Side-chain replacements in an antibody Fv against a SET domain-containing protein

The target was a SET domain-containing protein from Gammaproteobacteria: MLLVAHYVDRSPIEGLGLYCARDLRAGEPVYRYDWRFVMVMSDAEVRALPEPMRESVLRYSFRGRGEARLTGAMYYCADDSRYMNHADQPSTLWIAERNEYVAARDLPAGSELTCDYRDFCEPEDCEFELR

The starting Fv, numbered sequentially along each chain, was: VH: EVQLVESGGGLVQPGGSLRLSCAASGYKIAETETHWVRQAPGKGLEWVARVIPVLDLTSYNQKFKGRFTLSVDNSKNTAYLQMNSLRAEDTAVYYCARRNLYWWGQGTLVTVSS VL: DIQMTQSPSSLSASVGDRVTITCRSSQSLLNYGGQYRLHWYQQKPGKAPKLLIYTASRLDSGVPSRFSGSGSGTDFTLTISSLQPEDFATYFCSQDLKLPYTFGQGTKVEIK

Computed backbone of the complex, before any changes:
């Protein structure tokens, strides 16, 4: 779940992006994993969704690996964190022992919040394009 | 281009101290993680420590607790591994690496012998 | 600590051979995002380890397609489909799920 004031807008990276709505200090928590904000759906459940929601889930979800992937489960963030784009030098840093992304540097309001997708998804299941 | 260059290795007597440097270029060490990993001659890899400068957080393999200290000088874009009370079993090549060990330096050799 | 066990410790092979290396962890390497936090490295004598495969099965940029990774849970495999002269090296698995990060003991691939 996102922990900071944010908004979604067009991104020069790809499609929509996530932006901070206030200044963030280096090291400030930006996102924390919370199971209540990650929806897990089967392929059959996704196919049964109305088209606008089905399109969103197919576009912004990721699949698990191994046992979870064998079930065909789709993982969909229920908040705007699903719009966070990839960067090789991202504006956020994953802190595994805290289940958090933190700001990698001071970020003025209007900065795009980006992460390294290697932290959480298979590239085939994630939509990202580097510019 | 991203580069990490270790330095400060050499020969030291048991009980001695040594400070290793990891000079980074092509990115800001303050904005990511820096790790130290060692490899004894003919042996496997062993994780030593990690620093996350934005959190002022340093984590150590418990095996080295109290003897090794990892620090960062952001103005020099350099990480340091201070090694104290060195033992023969600390003889190894010491590598620095960034962010989940995706990028490694060339290593610097530390030899602890009398 | 998560223990990582590789098999075999060494093997001899010829150019063109199919090589398989296994890695077993003492606990599941699955993270909350559904990734297995297992990585494979290649190390040549006098050189630093080089990332080959991340998250069990994804090739790092520039890694030849003859390398592949598979597995789940606690059991993982690195495969070289047709061994080339430049592939004679030592291979390590690692985990970055929990501190301390830990490595397999390595598998040396030698010319037969």
């Amino acid at each position: 779940m996102l922990l900071v004031a944010h908004y979604v807008d067009r991104s020069p990276i790809e499609g929509l992006g996530l932006y901070c709505a206030r200044d963030l200090r280096a090291g400030e928590p930006v996102y924390r994993y919370d199971w209540r904000f990650v929806m897990v759906m089967s392929d059959a459940e996704v196919r049964a969704l109305p088209e606008p929601m089905r399109e969103s889930v197919l576009r912004y979800s990721f699949r698990g690996r191994g046992e979870a992937r064998l079930t065909g489960a789709m993982y969909y963030c229920a908040d705007d964190s699903r719009y966070m784009n990839h960067a090789d030098q991202p504006s956020t840093l994953w802190i595994a022992e805290r289940n958090e992304y933190v700001a990698a540097r001071d970020l003025p309001a209007g900065s795009e919040l980006t992460c390294d997708y290697r932290d959480f998804c298979e590239p085939e299941d994630c939509e990202f394009e580097l510019r | 281009e991203v580069q990490l260059v270790e330095s400060g290795g050499g020969l030291v007597q048991p009980g001695g101290s040594l400070r290793l440097s990891c000079a980074a270029s092509g990115y800001k060490i303050a904005e990511t993680e820096t790790h130290w990993v060692r490899q004894a001659p003919g042996k496997g890899l062993e994780w030593v420590a990690r620093v996350i400068p934005v959190l002022d957080l340093t984590s150590y393999n418990q095996k080295f607790k109290g003897r090794f200290t990892l620090s960062v000088d952001n103005s020099k874009n350099t990480a340091y591994l201070q090694m104290n009370s060195l033992r023969a079993e600390d003889t190894a090549v010491y590598y620095c690496a960034r962010r989940n060990l995706y990028w490694w330096g060339q290593g610097t050799l530390v030899t602890v012998s009398s | 600590d998560i223990q990582m066990t590789q098999s075999p410790s060494s093997l001899s092979a010829s150019v063109g051979d199919r090589v398989t290396i296994t890695c077993r962890s003492s606990q599941s390497l699955l993270n909350y995002g559904g990734q297995y936090r297992l990585h494979w490295y290649q190390q040549k004598p006098g050189k630093a380890p080089k990332l080959l495969i991340y998250t069990a099965s994804r090739l790092d940029s520039g890694v030849p397609s003859r390398f592949s990774g598979s597995g789940s849970g606690t059991d993982f495999t690195l495969t070289i489909s047709s061994l080339q002269p430049e592939d004679f090296a030592t291979y390590f698995c690692s985990q970055d799920l929990k501190l301390p990060y830990t490595f397999g003991q390595g598998t040396k691939v030698e010319i037969k």

All structures and binding changes described here were computed, and none was checked by experiment.

Step 1 made light p.Gly33Phe in CDR-L1, where the glycine had only grazed target Phe62. The result was a predicted gain, and this design became the parent. The new ring packed against target Phe62, Trp94 and Phe120, probably filling an aromatic patch that glycine had left uncovered.

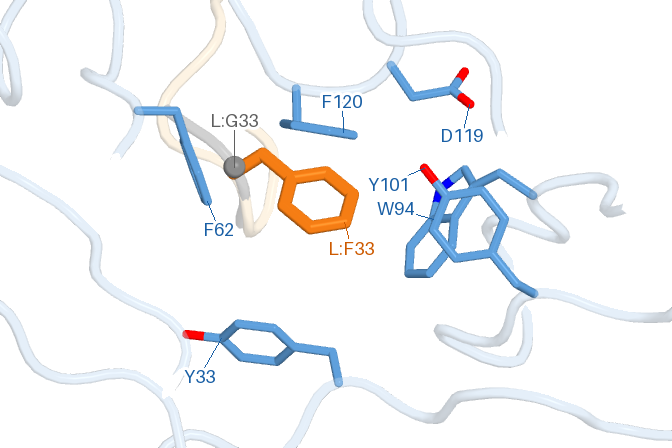
Light p.Gly33Phe near target Phe62, Trp94 and Phe120, with the old residue gray, the new one orange and the target blue. Throughout, dashed lines are the polar contacts of just the one model drawn; a bond that most other predictions lack is treated as absent in the text.

Step 2 changed its neighbor with light p.Tyr32Val. The tyrosine had rested against target Tyr33 and Asn99. Predicted binding was stronger, and the replacement was kept. Valine preserved those contacts and added target Trp94, suggesting that a compact side chain fitted better beside light Phe33.

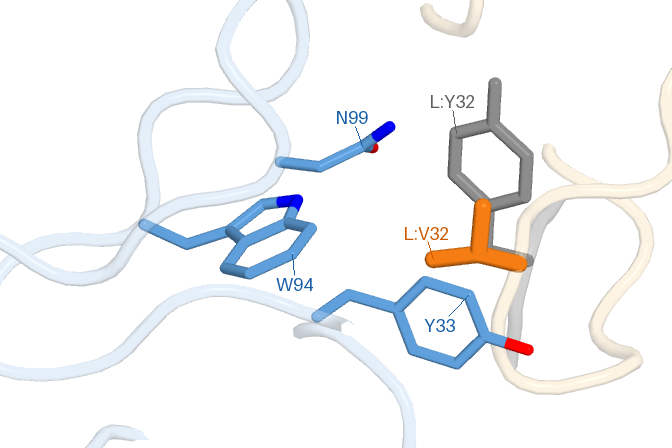
Light p.Tyr32Val with target Tyr33, Trp94 and Asn99.

Step 3 tried light p.Asp60Glu in CDR-L2, where the aspartate had no stable contact with the target. The design ranked level with the parent, which stayed. Glutamate merely brushed target Arg118, so its extra reach apparently added little.

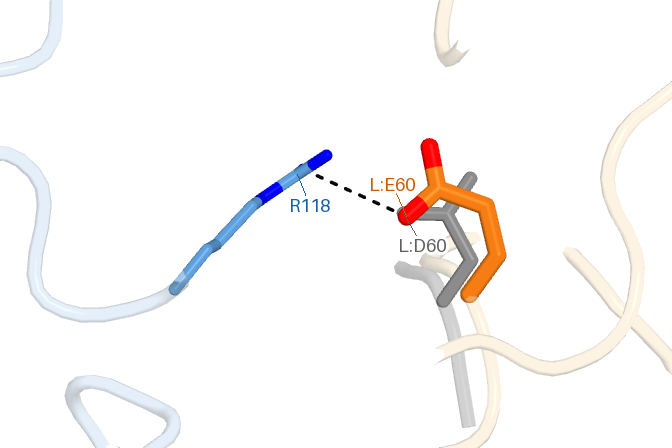
Light p.Asp60Glu with target Arg118.

Step 4 combined heavy p.Thr32Asp and p.Glu33Ile in CDR-H1 with light p.Leu30Ile and p.Arg58Lys. The heavy residues had grazed target Leu93 and Trp94, respectively; light Leu30 had no steady partner, and light Arg58 lay against target Glu122. The combination was computed to be favorable and became the parent. Light Ile30 packed on target Arg65 and light Lys58 on target Cys121, while the new heavy residues remained peripheral. Heavy Arg98 and Arg99 gained hydrogen bonds to the backbone of target Asp88, although the latter lost its salt bridge to target Asp119. No single replacement could be credited.

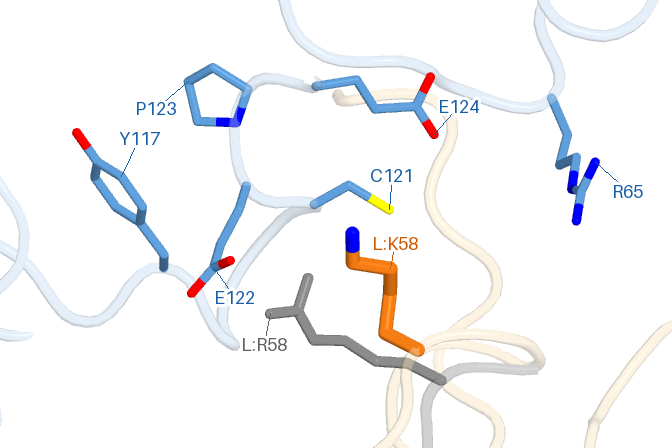
Light p.Arg58Lys with target Arg65, Cys121 and Glu122.

Step 5 made light p.Tyr54Trp at a framework position that had packed on target Arg118. Predicted binding hardly moved, and tyrosine was retained. The larger ring also reached target Cys121 and Glu122, but heavy Trp103 lost contact with target Arg118, so the changes may have cancelled.

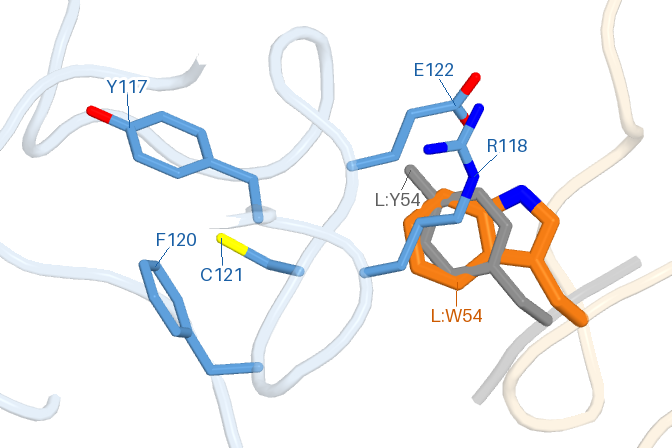
Light p.Tyr54Trp with target Arg118, Cys121 and Glu122.

Step 6 introduced heavy p.Arg99Lys in CDR-H3. The arginine had hydrogen-bonded to the target Asp88 backbone, packed on target Pro90 and formed a salt bridge with target Asp116. The variant ranked lower and was dropped. Lysine kept both polar interactions but left the proline and sat near the like charge of target Arg118. Positive charge alone seemed insufficient to replace arginine's broad, flat guanidinium group.

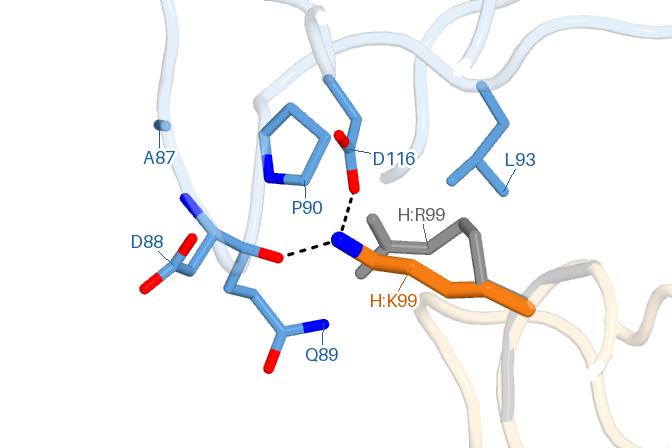
Heavy p.Arg99Lys with target Asp88, Pro90 and Asp116.

Step 7 joined heavy p.Asp32Phe with light p.Gly34Arg and p.Tyr54Glu. The aspartate had skimmed target Leu93, the glycine had shared a backbone hydrogen bond with target Arg65, and the tyrosine had packed on target Arg118. A predicted loss left the parent in place. Each new residue found partners: heavy Phe32 met target Gln89 and Pro90, light Arg34 reached target Gly64 and Tyr75, and light Glu54 paired with target Arg118. However, heavy Arg98 and Arg99 both let go of the target Asp88 backbone, a possible cost that could not be assigned to one replacement.

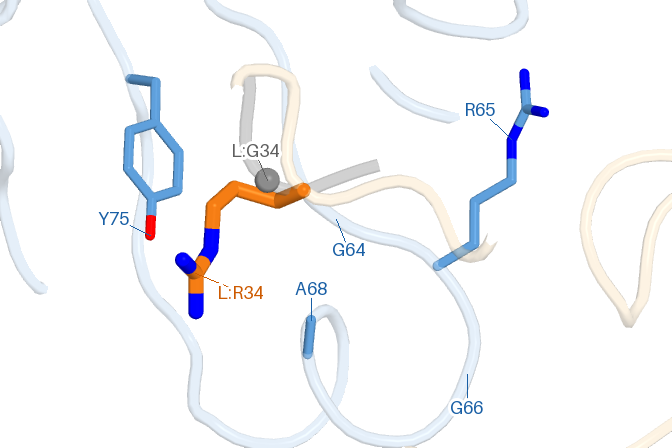
Light p.Gly34Arg with target Gly64, Arg65 and Tyr75.

Step 8 made light p.Gln35Ser, p.Tyr36Asn, p.Leu97Val and p.Lys98Gly. The glutamine had bonded to the backbone of target Arg63 and Cys121 and packed on target Phe120 and Cys121; the tyrosine lay on target Arg65. In CDR-L3, the leucine grazed target Ala96 and the lysine had no steady contact. The ranking was essentially unchanged, so the parent stood. Light Ser35 kept only target Phe120, light Asn36 loosened on target Arg65, and CDR-L3 stayed marginal. The contacts did not explain why these losses were tolerated.

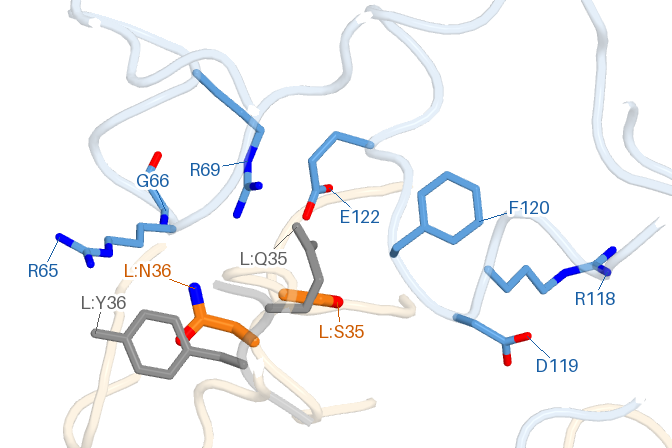
Light p.Gln35Ser and p.Tyr36Asn with target Arg65 and Phe120.

Step 9 tested light p.Val32Ile, where valine had touched target Tyr33, Trp94 and Asn99. This was computed to be unfavorable, and valine stayed. Isoleucine missed target Trp94, and light Phe33 lost its contact with target Tyr31. Together with the earlier tyrosine, this suggested little room for anything larger than valine.

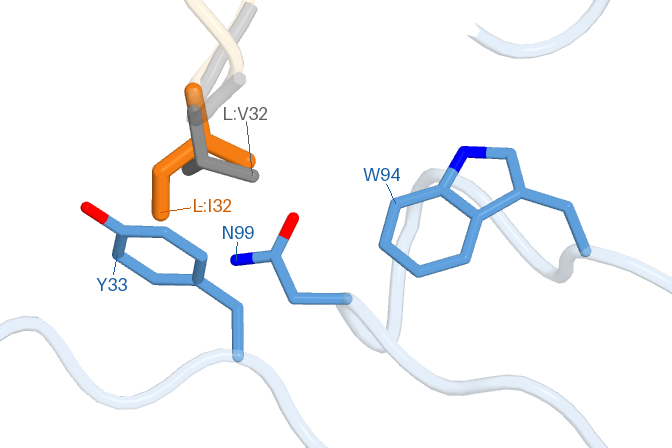
Light p.Val32Ile with target Tyr33, Trp94 and Asn99.

Step 10 made light p.Arg37Tyr. The arginine had hydrogen-bonded to the backbone of target Arg118 and Asp119 and packed on the latter. Neither a gain nor a loss was predicted, and the parent was unchanged. Tyrosine bonded to target Trp94 instead, perhaps compensating for the interactions it gave up.

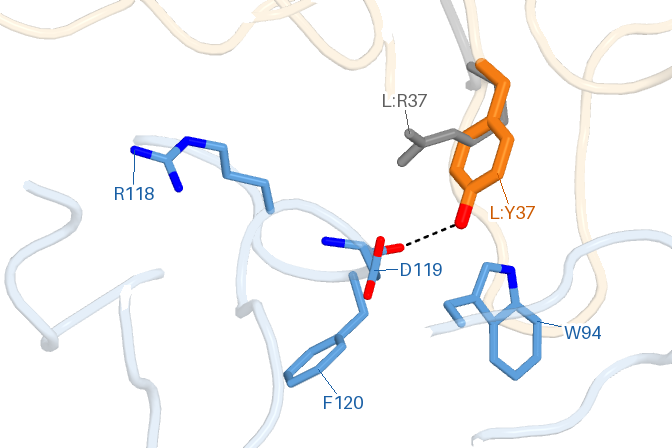
Light p.Arg37Tyr with target Trp94, Arg118 and Asp119.

Step 11 tried heavy p.Arg99Leu, replacing the arginine that linked target Asp88, Pro90 and Asp116. Predicted binding was weaker, and the variant was set aside. Leucine only packed against target Asp116. Its hydrocarbon side chain could supply neither a salt bridge nor a hydrogen bond, which probably mattered beside an acidic partner.

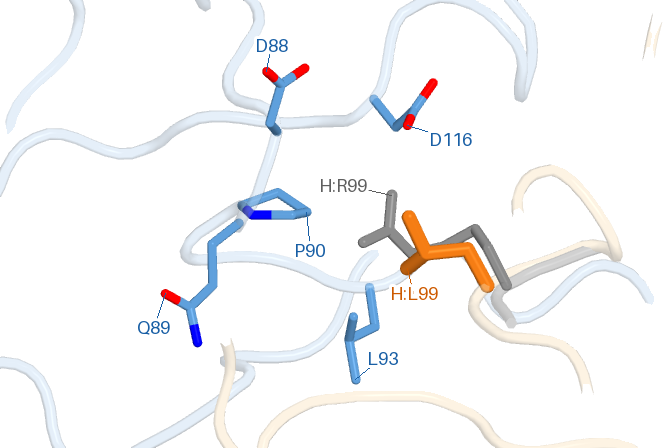
Heavy p.Arg99Leu with target Asp88, Pro90 and Asp116.

Step 12 made heavy p.Leu55Phe in CDR-H2, where leucine had nestled against target Gly27, Ile95 and Val102. The design ranked below the parent and was not kept. Phenylalanine retained those neighbors and added target Arg98, so the contacts gave no clear reason; the rigid ring may simply have fitted less well.

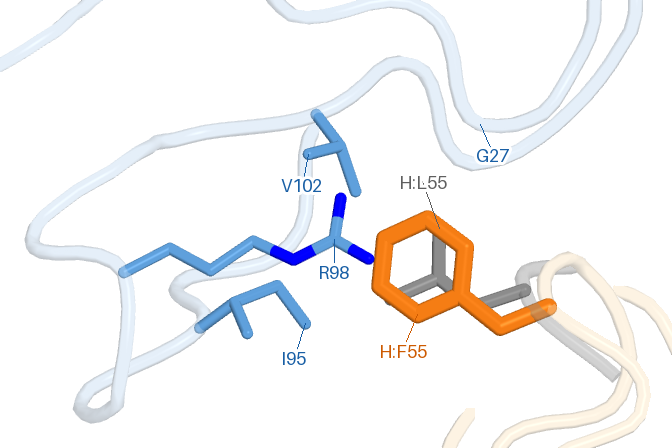
Heavy p.Leu55Phe with target Gly27, Ile95, Arg98 and Val102.

Step 13 combined heavy p.Arg98Lys with light p.Tyr36Pro and p.Leu97Phe. The old residues had, respectively, bonded to the target Asp88 backbone, packed on target Arg65 and grazed target Ala96. With a predicted gain, this design became the parent. Heavy Lys98 bonded to target Gln89, light Pro36 still packed on target Arg65, and light Phe97 had no steady partner. Heavy Tyr102 gained hydrogen bonds to target Asp119 and the target Arg118 backbone, possibly outweighing losses such as light Val32's contact with target Trp94. The replacements' individual contributions remained unresolved.

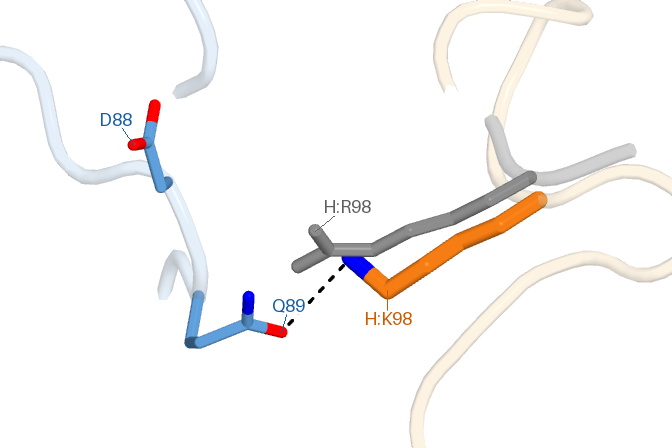
Heavy p.Arg98Lys with target Asp88 and Gln89.

Step 14 brought together heavy p.Arg99Lys and p.Tyr102Asn with light p.Pro36Ile. The arginine had held target Asp88, Pro90 and Asp116, the tyrosine had covered target Asp116, Arg118 and Asp119, and the proline had touched target Arg65. The set was computed to be unfavorable and was discarded. Heavy Lys99 kept the salt bridge and target Pro90 but missed target Asp88, heavy Asn102 scarcely reached target Arg118, and light Ile36 stayed on target Arg65. Either heavy replacement was a plausible cause, though only the lysine had been tested alone.

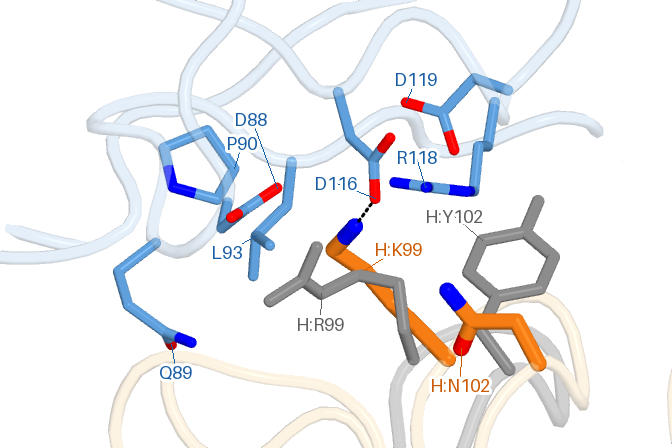
Heavy p.Arg99Lys and p.Tyr102Asn with target Asp88, Pro90, Asp116, Arg118 and Asp119.

Step 15 made light p.Ser57Pro in CDR-L2, where serine had hydrogen-bonded to target Arg65. The design ranked about the same, so serine remained. Proline made only glancing contact, and light Thr55 also lost its bonds to that arginine, suggesting that these interactions contributed little.

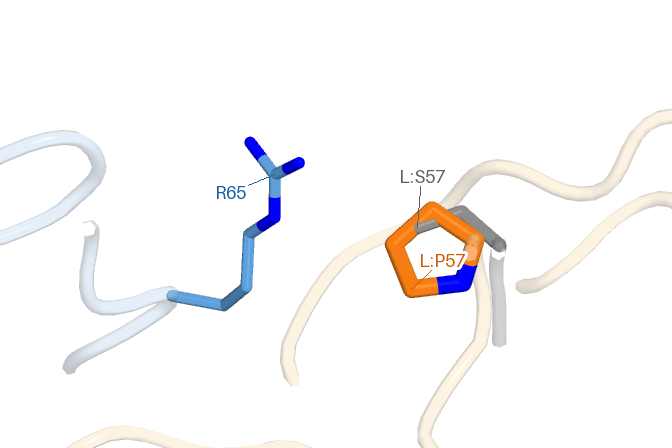
Light p.Ser57Pro with target Arg65.

The best design came from step 13 and also carried the replacements of steps 1, 2 and 4. It ranked far higher than the start, with a confidently predicted interface: VH: EVQLVESGGGLVQPGGSLRLSCAASGYKIAEDITHWVRQAPGKGLEWVARVIPVLDLTSYNQKFKGRFTLSVDNSKNTAYLQMNSLRAEDTAVYYCAKRNLYWWGQGTLVTVSS VL: DIQMTQSPSSLSASVGDRVTITCRSSQSLINVFGQPRLHWYQQKPGKAPKLLIYTASKLDSGVPSRFSGSGSGTDFTLTISSLQPEDFATYFCSQDFKLPYTFGQGTKVEIK

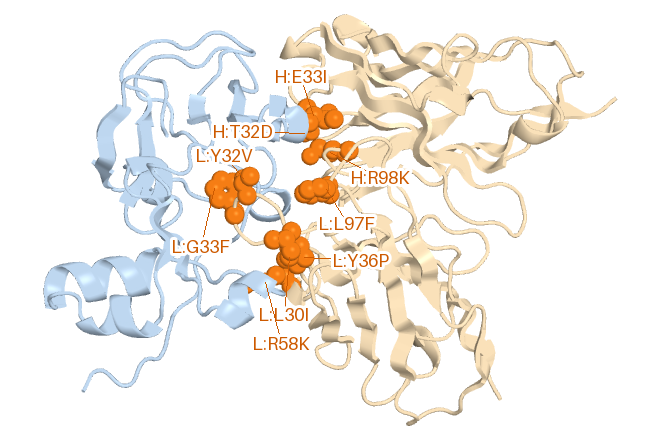
The final complex, with the target pale blue, the binder pale orange and side chains that differ from the start as orange spheres.

For this target, the predictions favored phenylalanine at light 33 against the aromatic patch of target Phe62, Trp94 and Phe120, with a compact valine at light 32. They favored arginine at heavy 99, bridging target Asp88, Pro90 and Asp116, and leucine at heavy 55 against target Gly27, Ile95 and Val102. Less directly, they supported a hydrogen-bonding aromatic, tyrosine, at heavy 102 beside target Arg118 and Asp119. The modelled interface also retained salt bridges from heavy Glu31 to target Arg105 and from heavy Arg50 to target Glu97, though neither position was varied.

The predictions argued against extra bulk at light 32 or heavy 55, and against lysine or leucine at heavy 99. Light 37, 54, 57 and 60 each tolerated a replacement without predicted benefit, and additional contacts alone did not ensure stronger predicted binding.